Edits to a nanobody designed against a Deinococcus YlxR domain-containing protein

The target was a YlxR domain-containing protein from Deinococcus, possibly a single domain of it.

Target sequence: MPLPTPTHVPERTCVACRRKRPQGELLRLTPQGQGWVVQQRNRTGRGLYVCADSPACWQEKPLRRAFRAQAGVVSALLQTHPTP

Starting nanobody (VHH), numbered sequentially like the target: QVQLVESGGGLVQPGGSLRLSCAASGFEEESSGTNWYRQVPGQGLEWVTSIRKYDDWVYADSVKGRFTVSRDNPKSTVSLQMNSLKPEDTGVYYCMAFESRGKQRNHWGQGTQVTVSS

Backbone model:
């Protein structure tokens, strides 16, 4: 296999399903104002992670533990952010 | 190359059952999972259920206890057993899968009509 594999990709835990995955397989959410944004570029600061390829993880119920009252807004945000 | 084809839709009376299938082909590697959505008349797409790469089953509350998703064999075929159907389950059902190899492409089937009506 001549292609390089990622050797130093950090793993993070999806807050919805709690599976630990390489960071590239997750969407990163950071607070902005009184809401949340999907931040695809790795910038300073901390974020919460949700599987990028799992619509089940974008539903309101599994998001409630991490986002509480904002789970509905985060769910709507995630469902409008799928990669075409 | 990648193709998803749904089948098994039809007309059924309330309380009845249908079994949908999603046949996948053309993937170079196994996808990360198979997801079922539906387009209910007058509404946008609604997520229904998923079976993920590690046989992790998840259902929307509106279908939990009535629908069961499963793999039919080691081939890339996923089934959706729908029991106790209600008129509000009427819609076009699509399967969707993500490619797992860093390409950020999702693949949709063309859909199969489910009509629940007396």

All structures and binding effects described here were predicted by computation, and none was measured in the laboratory.

The first round changed Phe98 to Val in the binder's CDR3, and the variant scored above the starting design. Phe98 had rested against target Asp53, Pro55 and Trp58, whereas valine kept Asp53 and Pro55 but no longer reached Trp58. Lost contact does not explain a gain, though the smaller side chain may have fitted more easily. This variant became the reference, the best design so far and the basis for further editing.

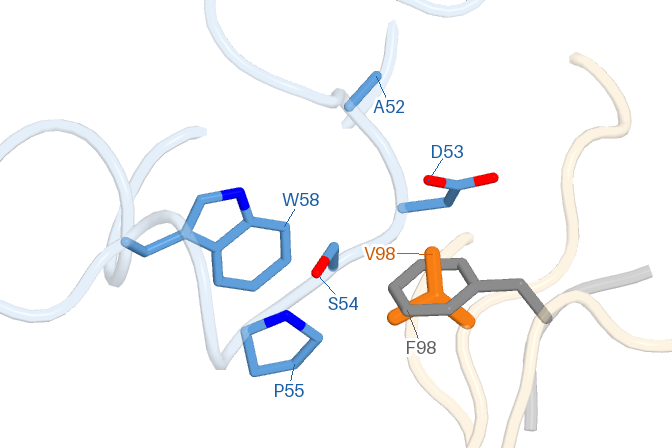
Phe98 to Val near target Asp53, Pro55 and Trp58, with the old side chain in gray, the new one in orange and target residues in blue. Dashes in these pictures mark polar contacts in a single prediction; the text counts only contacts that most of the models share.

Ser100 to Ile, also in CDR3, was predicted to improve binding. Serine had made no lasting contact with the target, while isoleucine lay against target Glu25 and Ala52, although binder Val98 lost touch with target Pro55. The branched hydrocarbon probably covered surface that serine was too short to reach. The edit was carried forward.

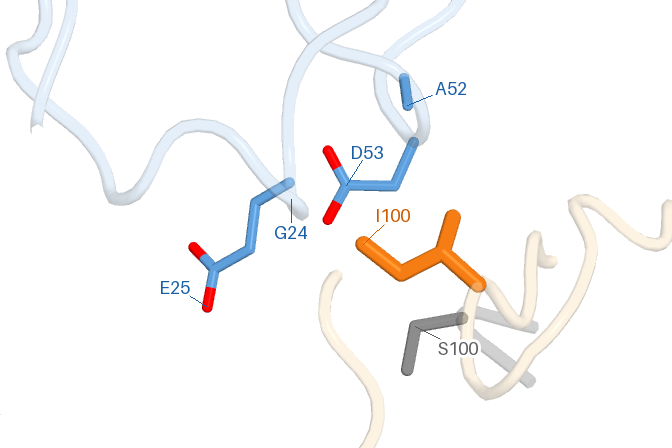
Ser100 to Ile beside target Glu25, Ala52 and Asp53.

With Ile100 changed to Glu, the design came out far behind the reference in the prediction. The contacts with target Glu25 and Ala52 disappeared, and glutamate found no stable replacement, though binder Val98 regained target Pro55. A carboxylate was presumably unwelcome near the target's acidic Glu25 and Asp53. Isoleucine was retained.

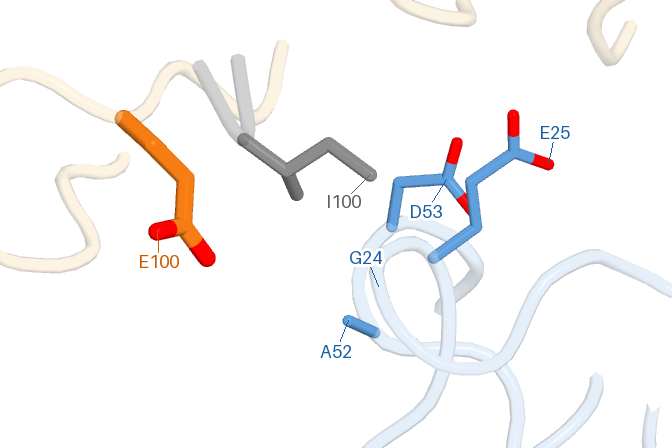
Ile100 to Glu, shown with target Glu25, Ala52 and Asp53.

In the binder's CDR1, Asn35 to Tyr was predicted to be strongly deleterious. Asparagine had sat against target Pro55, but with tyrosine the complex could not be modelled reliably. The ring may have been too large for a site so close to the proline, and the edit was dropped.

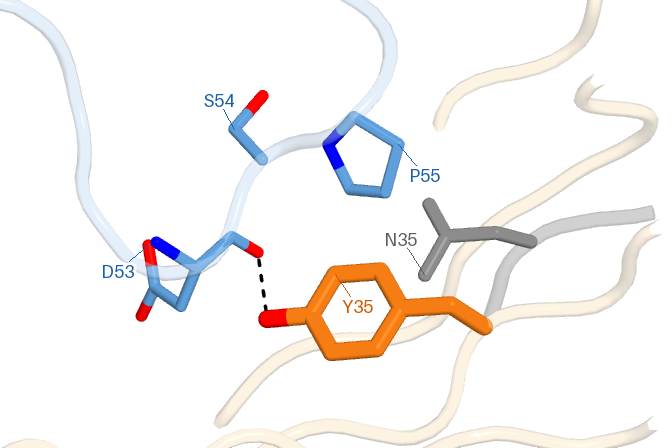
Asn35 to Tyr near target Asp53, Ser54 and Pro55.

Val58 to Asp, in the binder's CDR2, scored below the reference. Both side chains touched target Ala56, so the difference probably lay in the chemistry of that contact. An alanine methyl group suits a nonpolar neighbour and offers nothing to a charge partly removed from water. Valine stayed.

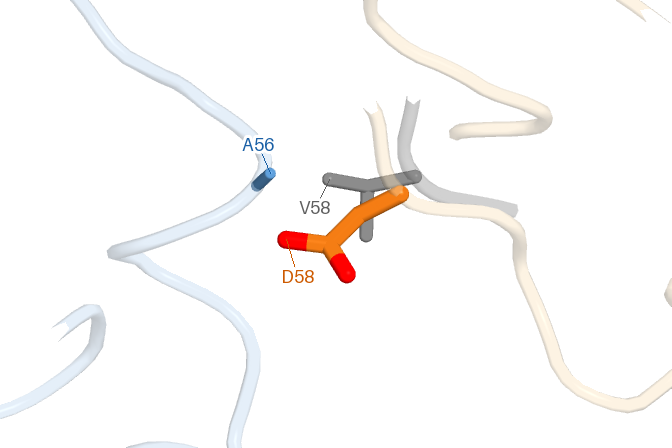
Val58 to Asp next to target Ala56.

The next round changed binder Ile100 to Lys, which was predicted to diminish binding sharply. Lysine gave up target Glu25 and Ala52, touched target Asp53 instead, and brought its positive charge near target Arg21. With both acidic and basic residues around it, this site seemed to suit an uncharged side chain better than either charge. The reference was unchanged.

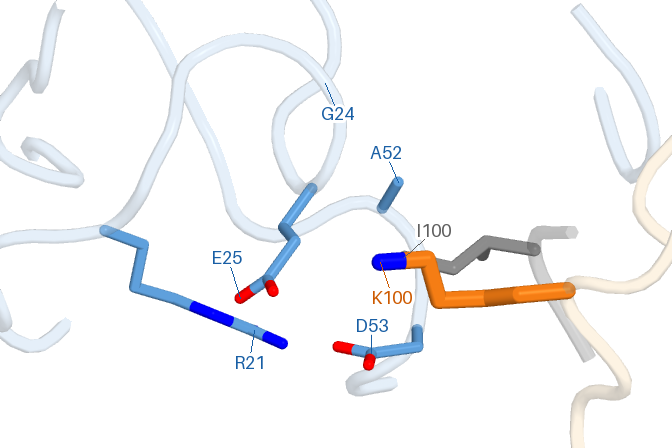
Ile100 to Lys among target Arg21, Glu25, Ala52 and Asp53.

Binder Asn35 to Arg came out far behind in the prediction and was discarded. As with tyrosine, no dependable binding arrangement emerged, leaving no new contacts to compare with that of asparagine on target Pro55. Both replacements were much larger than asparagine, which was consistent with limited room.

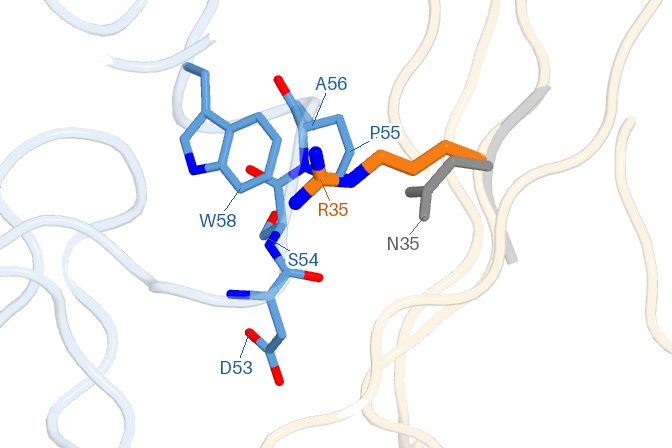
Asn35 to Arg, laid onto the earlier design's pose, near target Asp53, Ser54 and Pro55.

Changing CDR3 Asn106 to Phe was predicted to boost binding. Asparagine had touched target Thr83, whereas phenylalanine settled against target Trp58 and His81, whose rings offer flat surfaces for a nonpolar partner. Binder Arg105 also gained a hydrogen bond to the backbone of target Ala52, and binder Trp108 took up contact with target Thr83. The benefit may have come from both the new ring and these adjustments. This design became the reference.

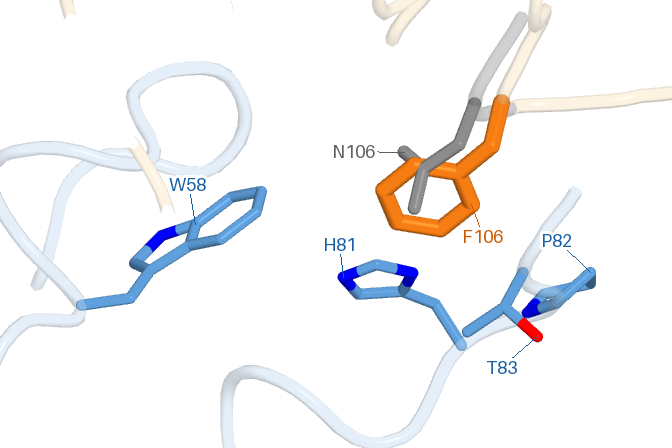
Asn106 to Phe with target Trp58, His81 and Thr83.

Phe106 to Val in the binder was predicted to be roughly neutral. Valine kept target His81 but lost Trp58, and binder Gln104 gained a hydrogen bond to the backbone of target Ala52. In CDR2, Lys53 lost its salt bridge with target Glu25, and Tyr54 lost its contacts with target Arg21 and Glu25. The similar outcome suggested that nonpolar character mattered more at position 106 than an aromatic ring did. Phenylalanine remained in the reference.

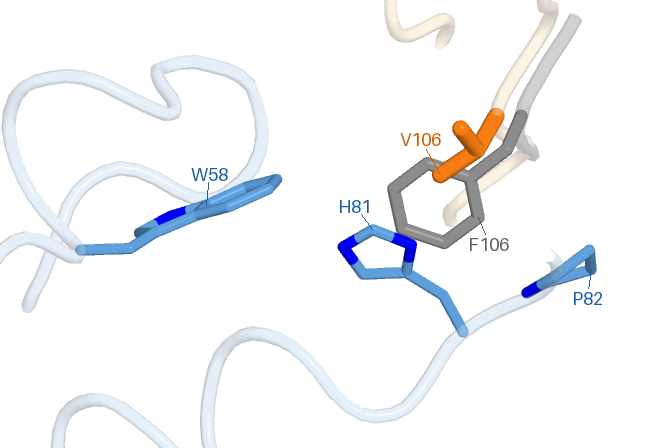
Phe106 to Val beside target Trp58 and His81.

Binder Asn35 to Leu scored far below the reference and was not kept. The placement of the nanobody again became uncertain, so no contact could be assigned in place of that with target Pro55. Because leucine is only modestly larger than asparagine, bulk alone seemed an incomplete explanation. The position may have needed the compact shape and polar amide of asparagine together.

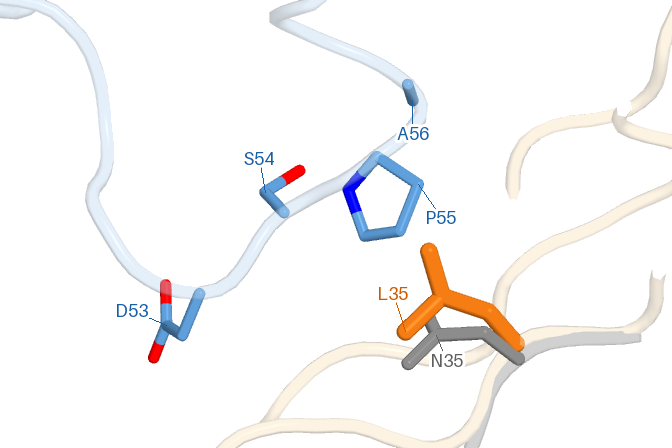
Asn35 to Leu, superimposed on the earlier design's pose, near target Ser54, Pro55 and Ala56.

Binder Ile100 to Phe was predicted to impair binding severely. In the current reference, isoleucine lay against target Glu25 and Asp53, and phenylalanine touched the same residues. Binder Gln104 gained hydrogen bonds to the backbone of target Gly24 and Leu26. However, binder Asp61 lost its salt bridge with target Lys61, binder Arg105 its bond to target Ala52, and binder Phe106 its contact with target Trp58. The ring apparently could not be accommodated without disturbing other parts of the interface, and it was rejected.

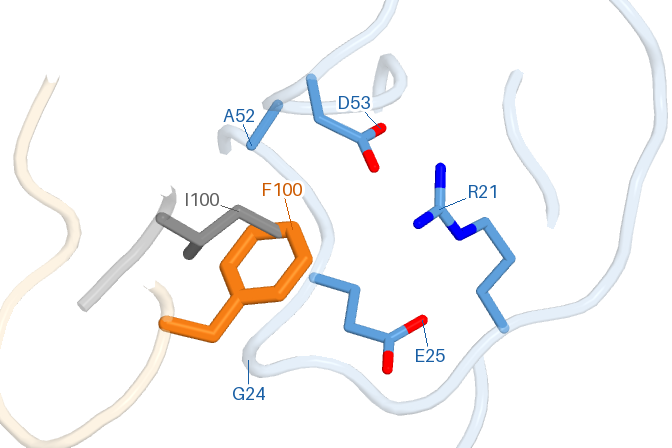
Ile100 to Phe near target Gly24, Glu25 and Asp53.

Replacing binder Ile100 with Arg also left the design far behind in the prediction. Arginine touched target Glu25 without forming a salt bridge and lost target Asp53. The hydrogen bond from binder Arg105 to target Ala52 and the contact of binder Trp108 with target Thr83 were lost too. Isoleucine was kept, and the results at this position pointed to a need for an uncharged side chain of moderate size.

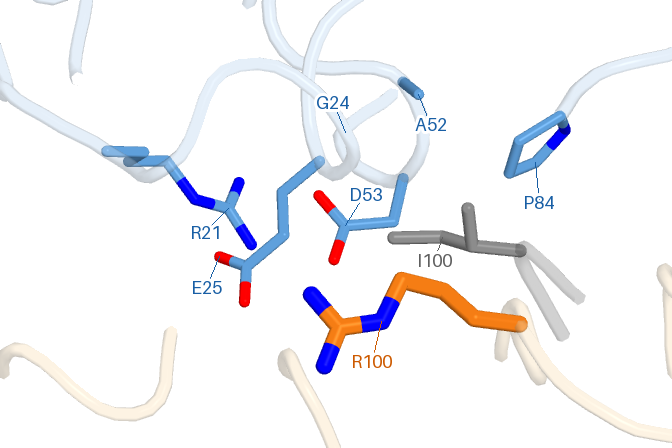
Ile100 to Arg, shown with target Arg21, Glu25 and Asp53.

In the binder's CDR2, Arg52 to Val was predicted to be highly deleterious. Arginine had stood near the like charge of target Arg19, and valine removed that pairing but only grazed target Ser54. Binder Trp47 lost target Pro55, and binder Tyr54 lost target Arg21 and Glu25. Any relief of repulsion seemed to be outweighed, perhaps because valine was too short to fill the site. The edit was set aside.

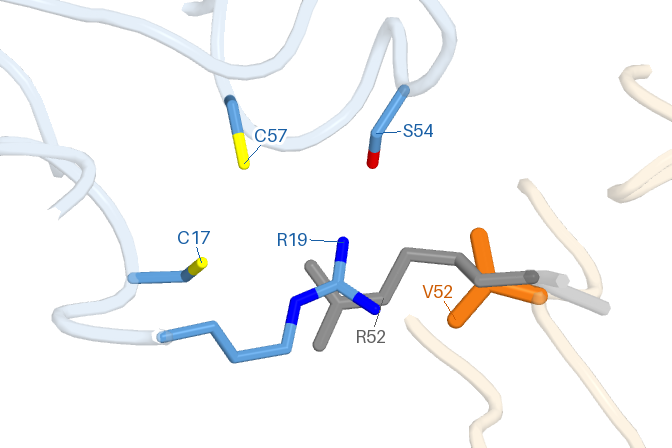
Arg52 to Val near target Cys17, Arg19 and Ser54.

Binder Arg52 to Leu scored about level with the reference, which was retained. Leucine lightly brushed target Arg19 and Ser54, while binder Gln104 gained contact with target Leu27 and a hydrogen bond to the backbone of target Ala52. Binder Trp47 lost target Pro55, binder Lys53 its salt bridge with target Glu25, and binder Tyr54 its contact with target Arg21. These losses resembled those seen with valine and so did not explain the different outcome. Leucine's extra reach or the Gln104 contacts may have compensated, and a positive charge appeared dispensable here.

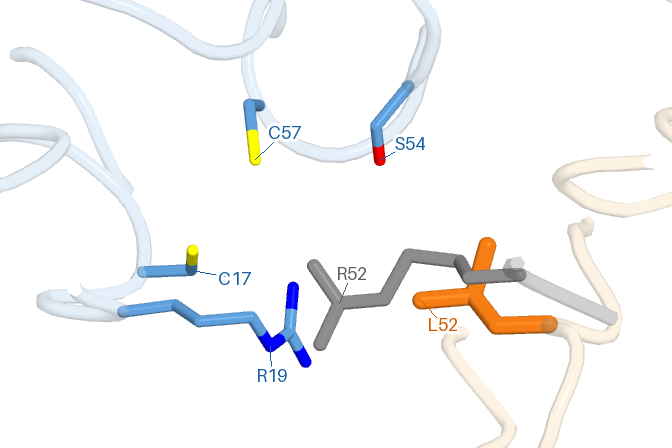
Arg52 to Leu near target Cys17, Arg19 and Ser54.

A large drop in predicted binding followed the edit of binder Arg52 to Trp, and it was not carried forward. Where arginine had only approached target Arg19, tryptophan pressed against target Arg21, Asp53 and Ser54. Binder Lys53 lost its salt bridge with target Glu25, and binder Tyr54 left target Arg19 and Arg21. The rigid indole may have made its contacts by displacing its neighbours. Together, the variants suggested that position 52 suited a flexible side chain with some length.

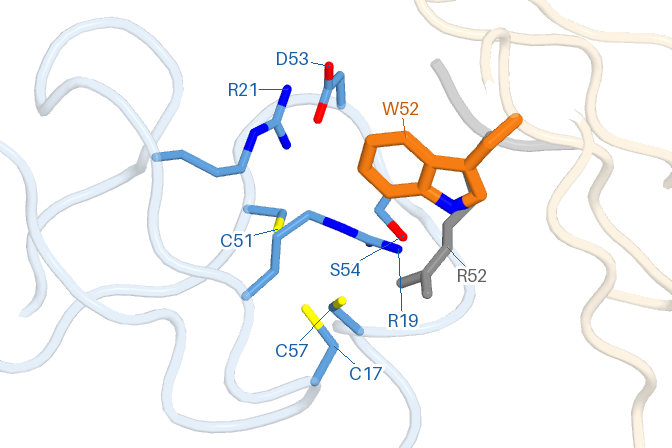
Arg52 to Trp among target Arg19, Arg21, Asp53 and Ser54.

Asp56 to Arg, in the binder's CDR2, scored far below the reference. The edit replaced a salt bridge to target Arg19 with neighbouring positive charges, and the nanobody shifted on the target. Binder Lys53 moved away from target Arg21 and Glu25, and binder Tyr54 lost target Arg19. The original salt bridge had probably helped to hold this loop in position, and aspartate was kept.

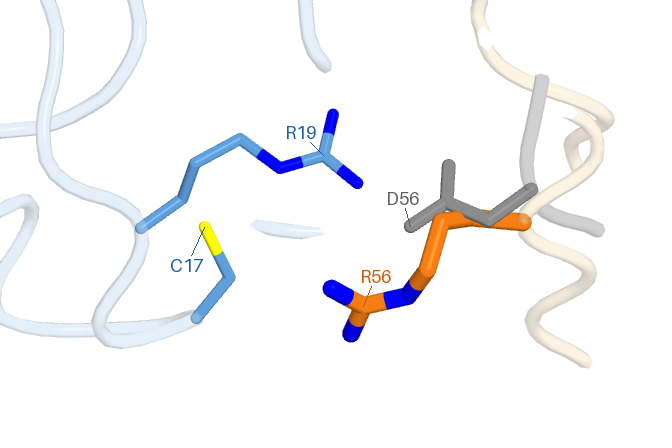
Asp56 to Arg beside target Cys17 and Arg19.

The best design overall combined Phe98 to Val, Ser100 to Ile and Asn106 to Phe, all in CDR3. It scored far above the starting design, and its interface was modelled with confidence.

Final sequence: QVQLVESGGGLVQPGGSLRLSCAASGFEEESSGTNWYRQVPGQGLEWVTSIRKYDDWVYADSVKGRFTVSRDNPKSTVSLQMNSLKPEDTGVYYCMAVEIRGKQRFHWGQGTQVTVSS

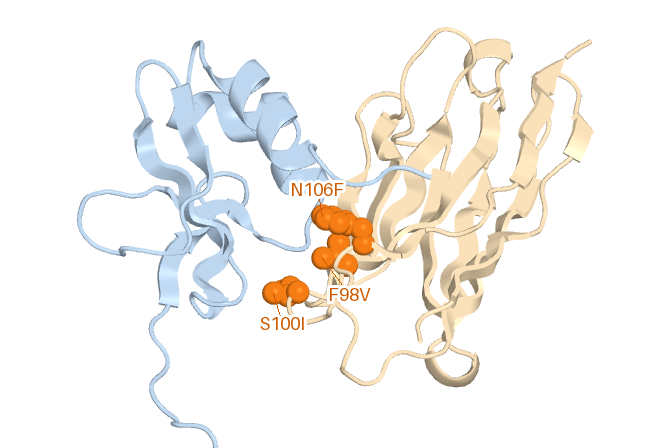
The whole final complex, with the target in pale blue, the binder in pale orange and the side chains that differ from the start as orange spheres.

Overall, the predictions favored nonpolar CDR3 side chains of suitable size: valine at binder position 98 against target Asp53, isoleucine at 100 against target Glu25 and Asp53, and phenylalanine or valine at 106 against target His81. They also favored keeping binder Asn35 at target Pro55, nonpolar Val58 at target Ala56, acidic Asp56 opposite target Arg19, and arginine or leucine at binder position 52.

Other binder residues contributed to the modelled interface without being tested by edits. Tyr37 and Trp47 flanked target Pro55, Lys53 and Tyr54 engaged target Glu25, Asp61 paired with target Lys61, and Leu45, Tyr94 and Trp108 met the target's C-terminal tail. The binder changes that the predictions argued against were larger residues at 35, a charge or aromatic ring at 100, valine or tryptophan at 52, a positive charge at 56 and a negative charge at 58.